Target, an archaeal HxlR-like helix-turn-helix protein: MNNPSSCAAQDALSLVSKKWLLLALNSIAVYGTSRYNQLLERLSPISPKGLADVLKLMEDNGLIYKSRNKDSVGYAITSKGSDLDKAALPLLKWSRPFCKDEECSLAVEIDGQLSKSHISK

Starting binder: GSAELEKLLKKLIKFLEEKGASEAVLSKVTAIFMEAIDWVDILDEKRDSLEAEKAKDGKNAAKYQKEIDEVEKGMELIKKKMRELAAELKAAQ

This is the structural model for those sequences.
Amino acid sequence: MNNPSSCAAQDALSLVSKKWLLLALNSIAVYGTSRYNQLLERLSPISPKGLADVLKLMEDNGLIYKSRNKDSVGYAITSKGSDLDKAALPLLKWSRPFCKDEECSLAVEIDGQLSKSHISK
Amino acid sequence: GSAELEKLLKKLIKFLEEKGASEAVLSKVTAIFMEAIDWVDILDEKRDSLEAEKAKDGKNAAKYQKEIDEVEKGMELIKKKMRELAAELKAAQ
């Protein structure tokens, strides 16, 4: 079945509008399993509580999970989270030319089909 | 692992919110607890790795057990300090 459960699809759509959630999800997709403090540094100026809230929300919605294996410890992306990240990436890339601000501190991975159209950091 | 600290943070944040704590206070408390949770998760993985090595190399079991004991001691110390901090913050309200 191409769609996740109906609950998961609704959660994915409702989460698109949340400022930090998609950016935090993309950070984990780009950098791999990430600890809280690594995410806090990457997503400045997110508040510590704001980050904890979005991480919990993503975990509750099955987009990430806590990994505790020898390869990495931290928040890792699920297949559902990866699908959402890929689905949202064109939106994030679309917005960058309208932000003329070199202070865009978030890394947006541009691997694949869209990487050559907006690489600016 | 870190489940105790995660539950404690959730309860503590809810308590502080009900008492009207500022966003700055909530964020500072969250940062302190999340760093402790990160460390407990790291130590917990180290303990699991040492248990696997101990099972694989029985002739060095006493050495691995000593290292396991030190990791468990460190995790418990972190948890104890965070329980004390939570109690102090609740008492200050």

All structures and binding outcomes here are computed predictions, not measurements.

## Design 1

On the binder's second helix, Ser27 and Ala31 rest against target Pro48, and Ser27 hydrogen-bonds to target Lys49's backbone. Which way, if any, do Ser27Asn and Ala31Phe move binding?

Prediction: Sharply upward. Asn27 keeps serine's contacts and Phe31 also reaches target Leu40, though binder Asp38 leaves target Arg35. Extra hydrophobic contact may help, but neither substitution is tested alone. This becomes the working design.

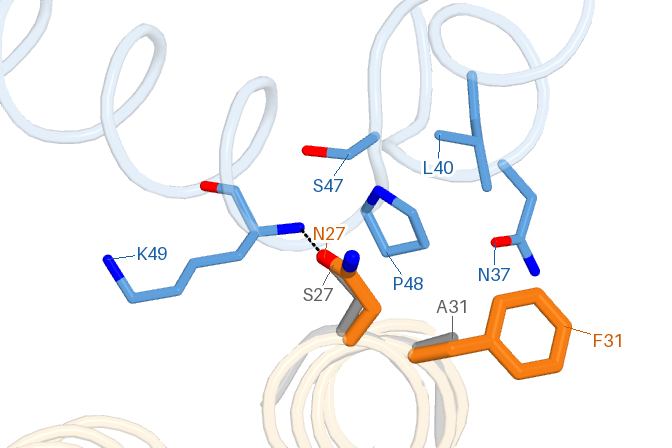
Ser27Asn and Ala31Phe near target Leu40, Pro48 and Lys49, with old side chains gray, new ones orange and target residues blue. Dashes in these pictures mark polar contacts in a single prediction; the description keeps to bonds found in a majority of the models.

## Design 2

Leu9, on the binder's first helix, has no stable target contact, and Glu35 grazes target Asn37. Are Leu9Tyr and Glu35Asn a gain or a loss?

Prediction: Seemingly a gain. Tyr9 brushes target Lys49 and Ala52, Asn35 still grazes target Asn37, and binder Asp38 gains a hydrogen bond to target Tyr36's backbone. These additions may outweigh binder Lys10 nearing the like-charged target Lys56. Both substitutions are kept.

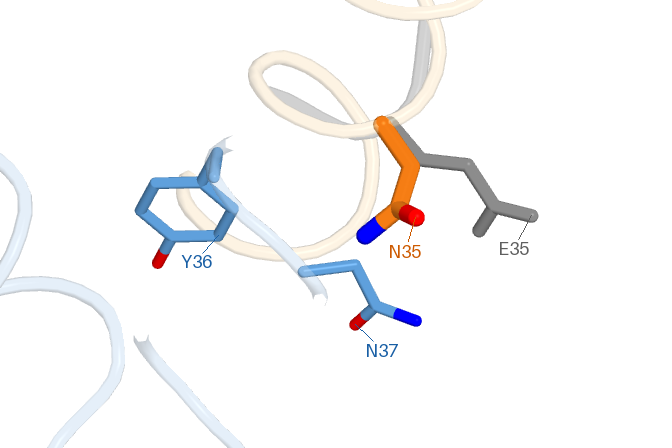
Glu35Asn beside target Tyr36 and Asn37.

## Design 3

Binder Asn27 bonds to target Lys49's backbone, while Ile37 skims target Lys66. Do Asn27Thr and Ile37Val leave binding intact?

Prediction: No, they impair it. Val37 still skims target Lys66, and Thr27 stays against target Pro48 but loses the hydrogen bond, a plausible cause. The working design stands.

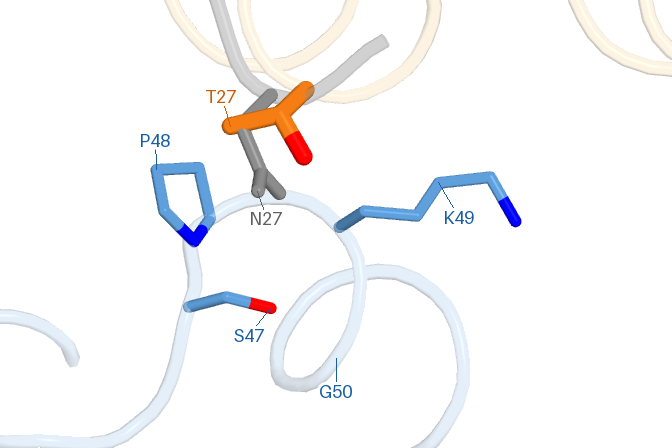
Asn27Thr with target Ser47, Pro48, Lys49 and Gly50.

## Design 4

Binder Glu6 forms a salt bridge with target Lys66, and Ile42 lies against target Arg35. Do Glu6Gln and Ile42Phe push affinity up or down?

Prediction: Down. Neutral Gln6 only grazes target Lys66, and Phe42 lightly touches target Arg35 and Val73. The lost charge pair or the bulky ring could be responsible. Neither is kept.

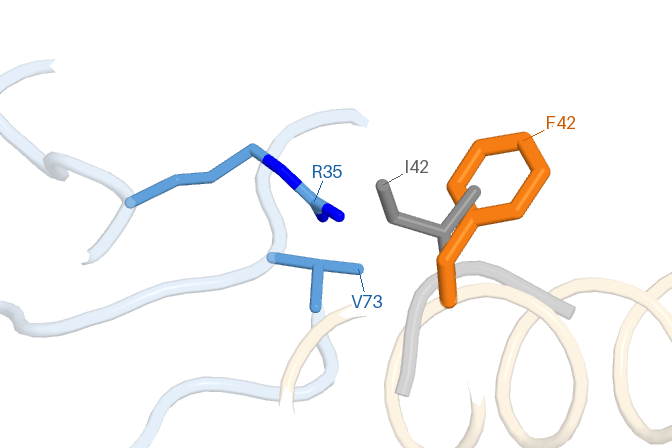
Ile42Phe beside target Arg35 and Val73.

## Design 5

Binder Glu17 and Asn27 both hold target Lys49, by a salt bridge and a backbone hydrogen bond respectively. What happens to binding with Glu17Lys and Asn27Tyr?

Prediction: It decreases greatly, and the pair is dropped. No reliable bound arrangement emerges, so new contacts are unknown. Lysine would likely repel target Lys49, and tyrosine may not fit asparagine's place.

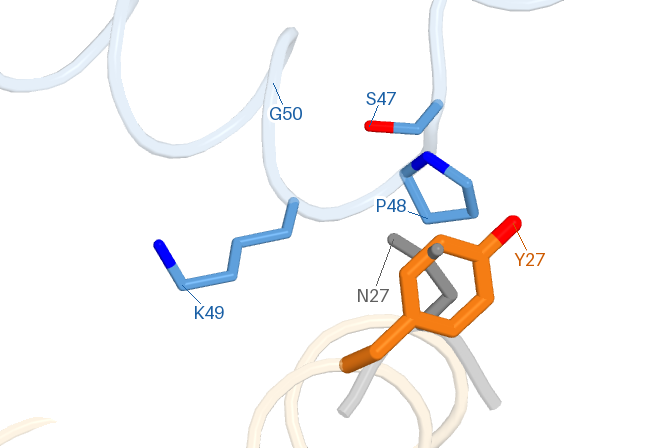
Asn27Tyr with target Ser47, Pro48, Lys49 and Gly50.

## Design 6

Binder Glu17 pairs with target Lys49, and Asp41 with target Lys66. Does the Glu17Lys, Asp41Gln variant bind more tightly than the working design?

Prediction: No, far more weakly. Lys17 puts positive charge near target Lys49, and Gln41 merely brushes target Lys66 and Val73. A new bridge from binder Asp38 to target Arg35 apparently cannot offset the two lost. Both are discarded.

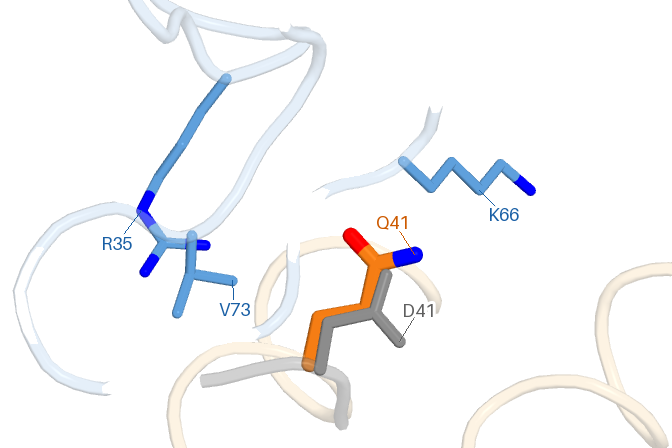
Asp41Gln among target Arg35, Lys66 and Val73.

## Design 7

Binder Thr30 sits against target Pro48 and Lys49, and Phe31 against target Leu40 and Pro48. In what direction do Thr30Ala and Phe31Ser move binding?

Prediction: It stays about level. Ala30 keeps both contacts, Ser31 loses target Leu40, and binder Tyr9 settles against target Ala52. Either both changes are mild or their effects cancel. The working design is unchanged.

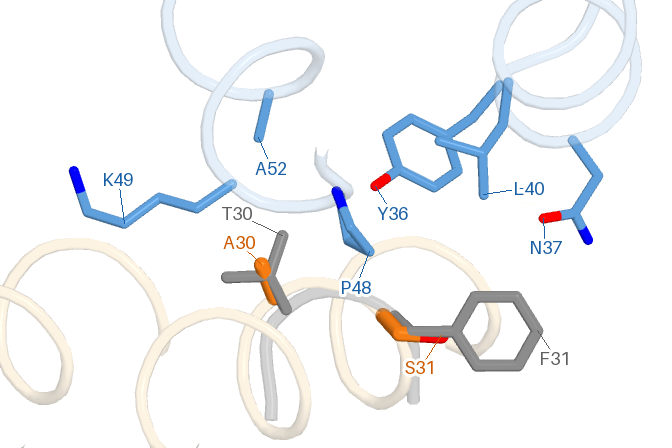
Thr30Ala and Phe31Ser near target Leu40, Pro48, Lys49 and Ala52.

## Design 8

Binder Thr30 contacts target Pro48 and Lys49, while Glu51 has no lasting target partner. Is Thr30Ala with Glu51Leu a gain or a loss?

Prediction: A gain, it seems. Ala30 retains its contacts, Tyr9 again meets target Ala52, and Leu51 finds no steady partner. Alanine may allow a closer fit, although leucine could help indirectly by favoring the helix. Both join the working design.

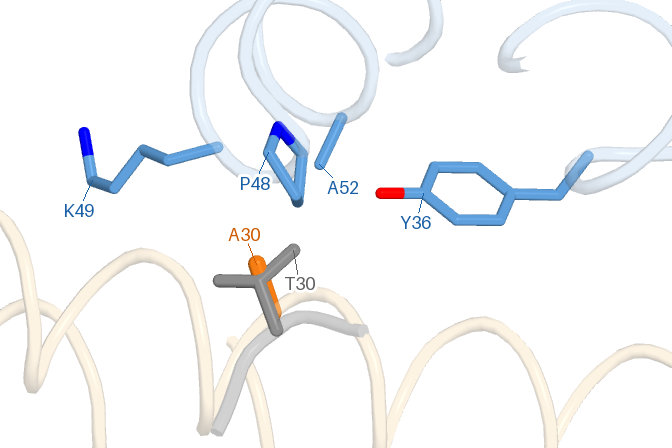
Thr30Ala near target Tyr36, Pro48, Lys49 and Ala52.

## Design 9

Binder Tyr9 rests on target Ala52, and Ala30 on target Pro48 and Lys49. Does binding survive Tyr9His and Ala30Trp intact?

Prediction: No, it is badly impaired. Trp30 adds target Ala52 to its contacts, but His9 disengages, and binder Ile13 and Glu17 lose target Lys49. New polar contacts with target Arg68 suggest that the large ring shifts the binder. Neither is kept.

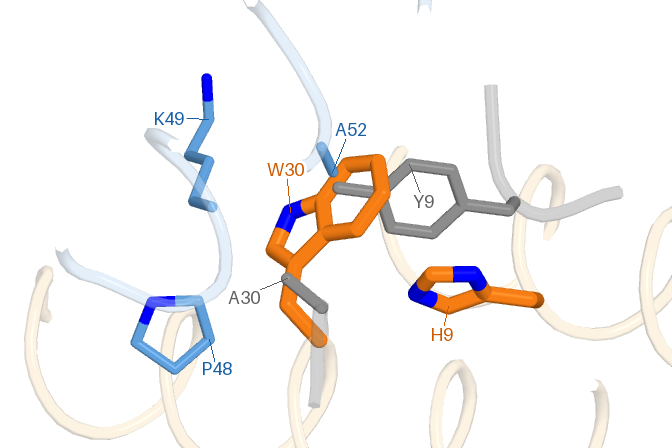
Ala30Trp and Tyr9His with target Pro48, Lys49 and Ala52.

## Design 10

Binder Ala30 and Phe31 both touch target Pro48, with Phe31 extending to target Leu40. Do Ala30Gln and Phe31Lys raise or lower affinity?

Prediction: They lower it steeply, leaving no dependable model of the complex. Long polar side chains probably suit this close, largely nonpolar contact poorly. The working design stands.

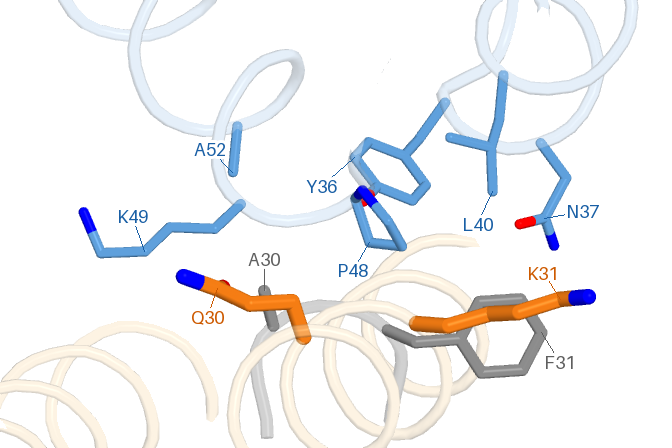
Ala30Gln and Phe31Lys near target Leu40, Pro48, Lys49 and Ala52.

## Design 11

Binder Ile13 leans on target Lys49, whose charge Glu17 pairs with. What becomes of binding with Ile13Trp and Glu17Asp?

Prediction: It falls a long way. Trp13 still contacts target Lys49, but Asp17 has no stable partner, and binder Tyr9 leaves target Ala52. Aspartate keeps the charge yet may be too short, or tryptophan may crowd the site. Both are dropped.

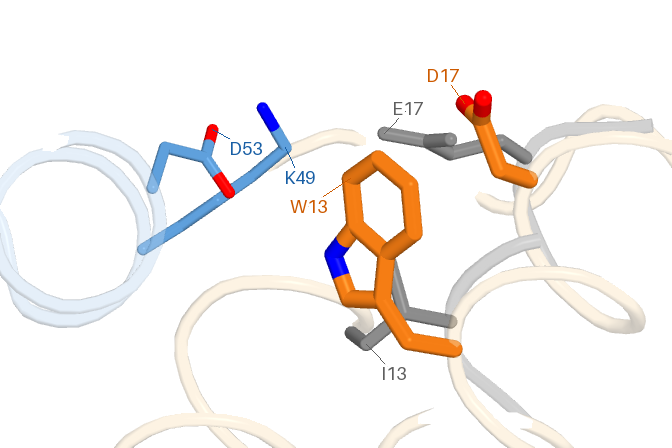
Ile13Trp and Glu17Asp beside target Lys49 and Asp53.

## Design 12

Binder Leu26 touches target Lys49. Asp38 lies against target Arg35 and Tyr36, hydrogen-bonding to the latter's backbone. Do Leu26Met and Asp38Asn tighten binding?

Prediction: No, they weaken it. Met26 preserves leucine's contact, whereas Asn38 only grazes target Arg35. Removing a negative charge beside that arginine is the likelier cause. The working design stays.

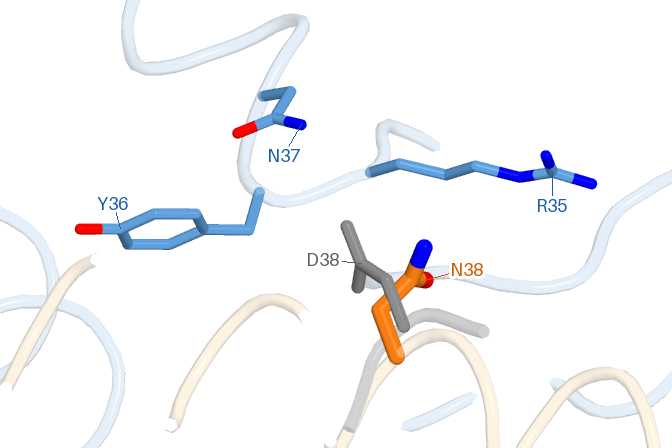
Asp38Asn with target Arg35, Tyr36 and Asn37.

## Design 13

Binder Ser2 brushes target Lys66, and Asp38 engages target Arg35 and Tyr36. Which way do Ser2Lys and Asp38Gly move binding?

Prediction: Far downward, with no trustworthy placement of the binder. Glycine removes the acidic side chain and may loosen the helix, while Lys2 could repel target Lys66. Neither is retained.

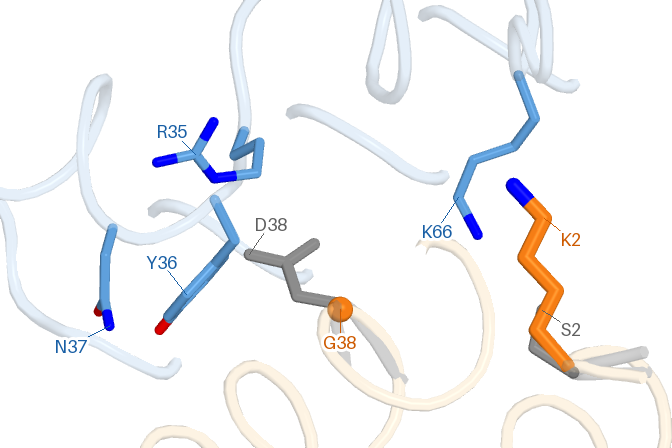
Asp38Gly and Ser2Lys laid onto the earlier design's pose, with target Arg35, Tyr36, Asn37 and Lys66.

## Design 14

Binder Glu17 bridges to target Lys49, and Ala30 touches both that lysine and target Pro48. Are Glu17Arg and Ala30Val a gain or a loss?

Prediction: Seemingly a heavy loss. Val30 keeps alanine's contacts, but Arg17 faces target Lys49 with like charge, and binder Tyr9, Ile13 and Met34 all lose contacts. Since valine is about the size of the earlier threonine, repulsion is the stronger suspect. Both are discarded.

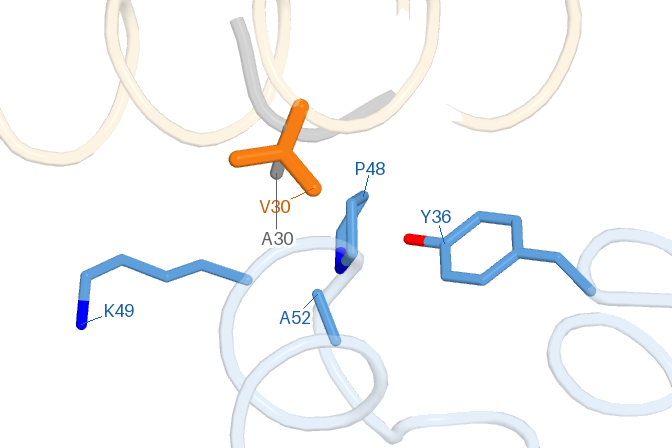
Ala30Val near target Tyr36, Pro48, Lys49 and Ala52.

## Design 15

Binder Glu17 holds target Lys49's side chain, and Asn27 its backbone. Do Glu17Trp and Asn27Phe leave binding intact?

Prediction: No, they severely impair it, and the binder cannot be placed with confidence. These bulky aromatics probably cannot replace either polar interaction. The working design is unchanged.

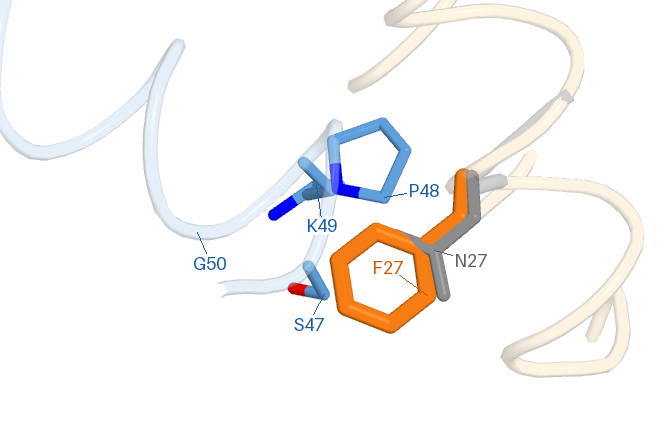
Asn27Phe laid onto the earlier design's pose, with target Ser47, Pro48, Lys49 and Gly50.

## Design 16

Binder Glu6 pairs with target Lys66, while Ala30 fits against target Pro48 and Lys49. Do Glu6Asp and Ala30Leu push affinity up or down?

Prediction: Far down, without a credible bound structure. Leucine may overfill position 30, as tryptophan and glutamine may have, and the shorter aspartate might miss target Lys66. Neither is kept.

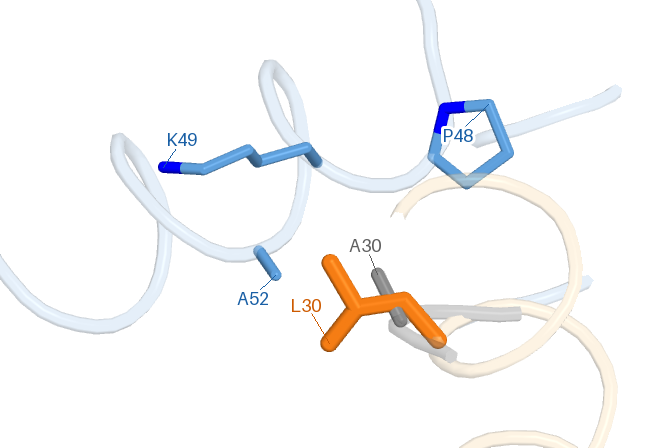
Ala30Leu with target Pro48, Lys49 and Ala52.

## Design 17

Binder Phe31 covers target Leu40 and Pro48, and Arg47 sits near the like-charged target Arg68. What happens to binding with Phe31Leu and Arg47Leu?

Prediction: It stays roughly put. Leu31 keeps only target Pro48, and Leu47 makes no steady contact. Relief from repulsion may balance the lost packing, or both may matter little. The working design stands.

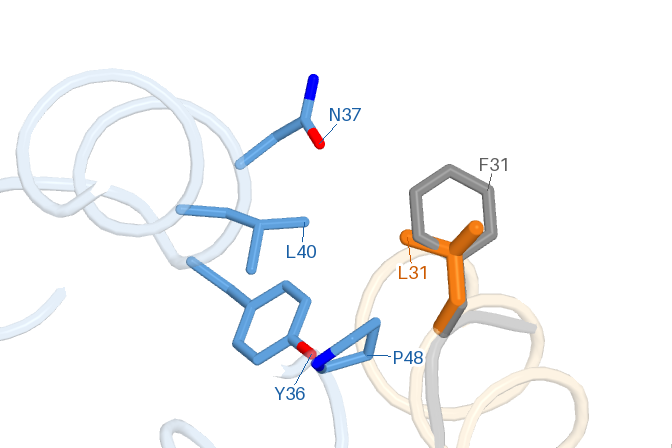
Phe31Leu among target Tyr36, Asn37, Leu40 and Pro48.

## Design 18

Binder Lys10 lies near target Lys56, and Ile42 against target Arg35. Does the Lys10Glu, Ile42Val variant bind more tightly than the working design?

Prediction: Yes, more tightly. Glu10 forms a salt bridge with target Lys56, while Val42 just skims target Arg35 and Val73. Binder Asp38 trades its contacts with target Tyr36 for a bridge to target Arg35. Turning repulsion into attraction is the likely benefit, though it is not isolated. Both are carried forward.

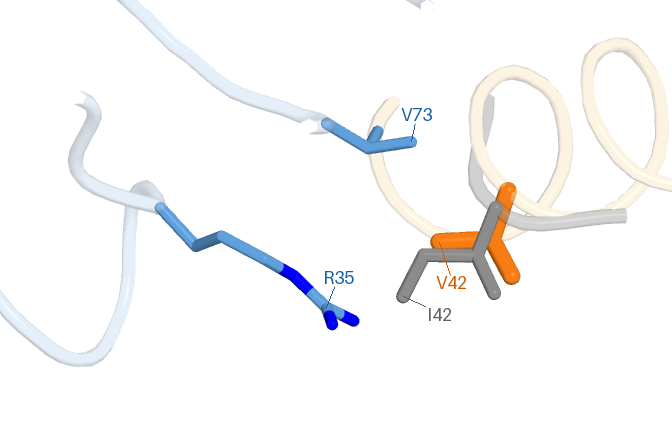
Ile42Val beside target Arg35 and Val73.

## Design 19

Binder Val42 skims target Arg35 and Val73, and Asp44 forms a salt bridge with target Arg68. In what direction do Val42Phe and Asp44Phe move binding?

Prediction: Downward. Phe42 only brushes target Val73, Phe44 makes slight contact with target Arg68, and binder Asp48 loses its own bridge to that arginine. The rings apparently do not repay two lost charge pairs. Both are dropped.

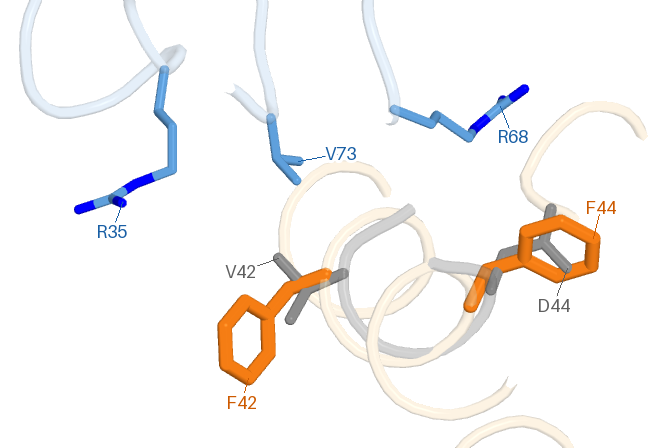
Asp44Phe and Val42Phe with target Arg35, Arg68 and Val73.

## What this target wants

Design 18 is the best overall, predicted to bind far better than the starting binder. It carries Leu9Tyr, Lys10Glu, Ser27Asn, Thr30Ala, Ala31Phe, Glu35Asn, Ile42Val and Glu51Leu.

Final binder: GSAELEKLYEKLIKFLEEKGASEAVLNKVAFIFMNAIDWVDVLDEKRDSLLAEKAKDGKNAAKYQKEIDEVEKGMELIKKKMRELAAELKAAQ

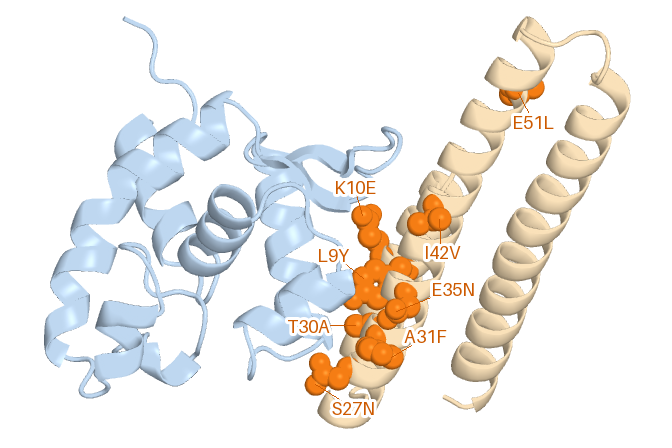
The final complex, with the target pale blue, the binder pale orange and side chains that differ from the start as orange spheres.

Because substitutions come in pairs, lessons about single positions are inferences. The predictions favor acidic binder residues facing the target's positive charges: Glu17 for Lys49, Glu10 for Lys56, Glu6 and Asp41 for Lys66, Asp38 for Arg35, and Asp44 and Asp48 for Arg68. Binder Glu45 also lies along the target loop around Asn69 and Lys70.

Around target Pro48, Lys49 and Ala52, they favor a close fit: a small residue at binder position 30, a hydrogen-bonding asparagine at 27, and nonpolar contact from Tyr9, Ile13, Leu26 and Met34. Binder Phe31 reaches target Leu40, although serine and leucine are tolerated there alongside other changes.

The predictions argue against positive charges facing the target's lysines, neutralizing or shortening the paired acids, large side chains at binder position 30, and aromatic rings at 27 or 42. Binder Glu17 looks especially worth preserving, since every design that replaces it is predicted to bind far more weakly.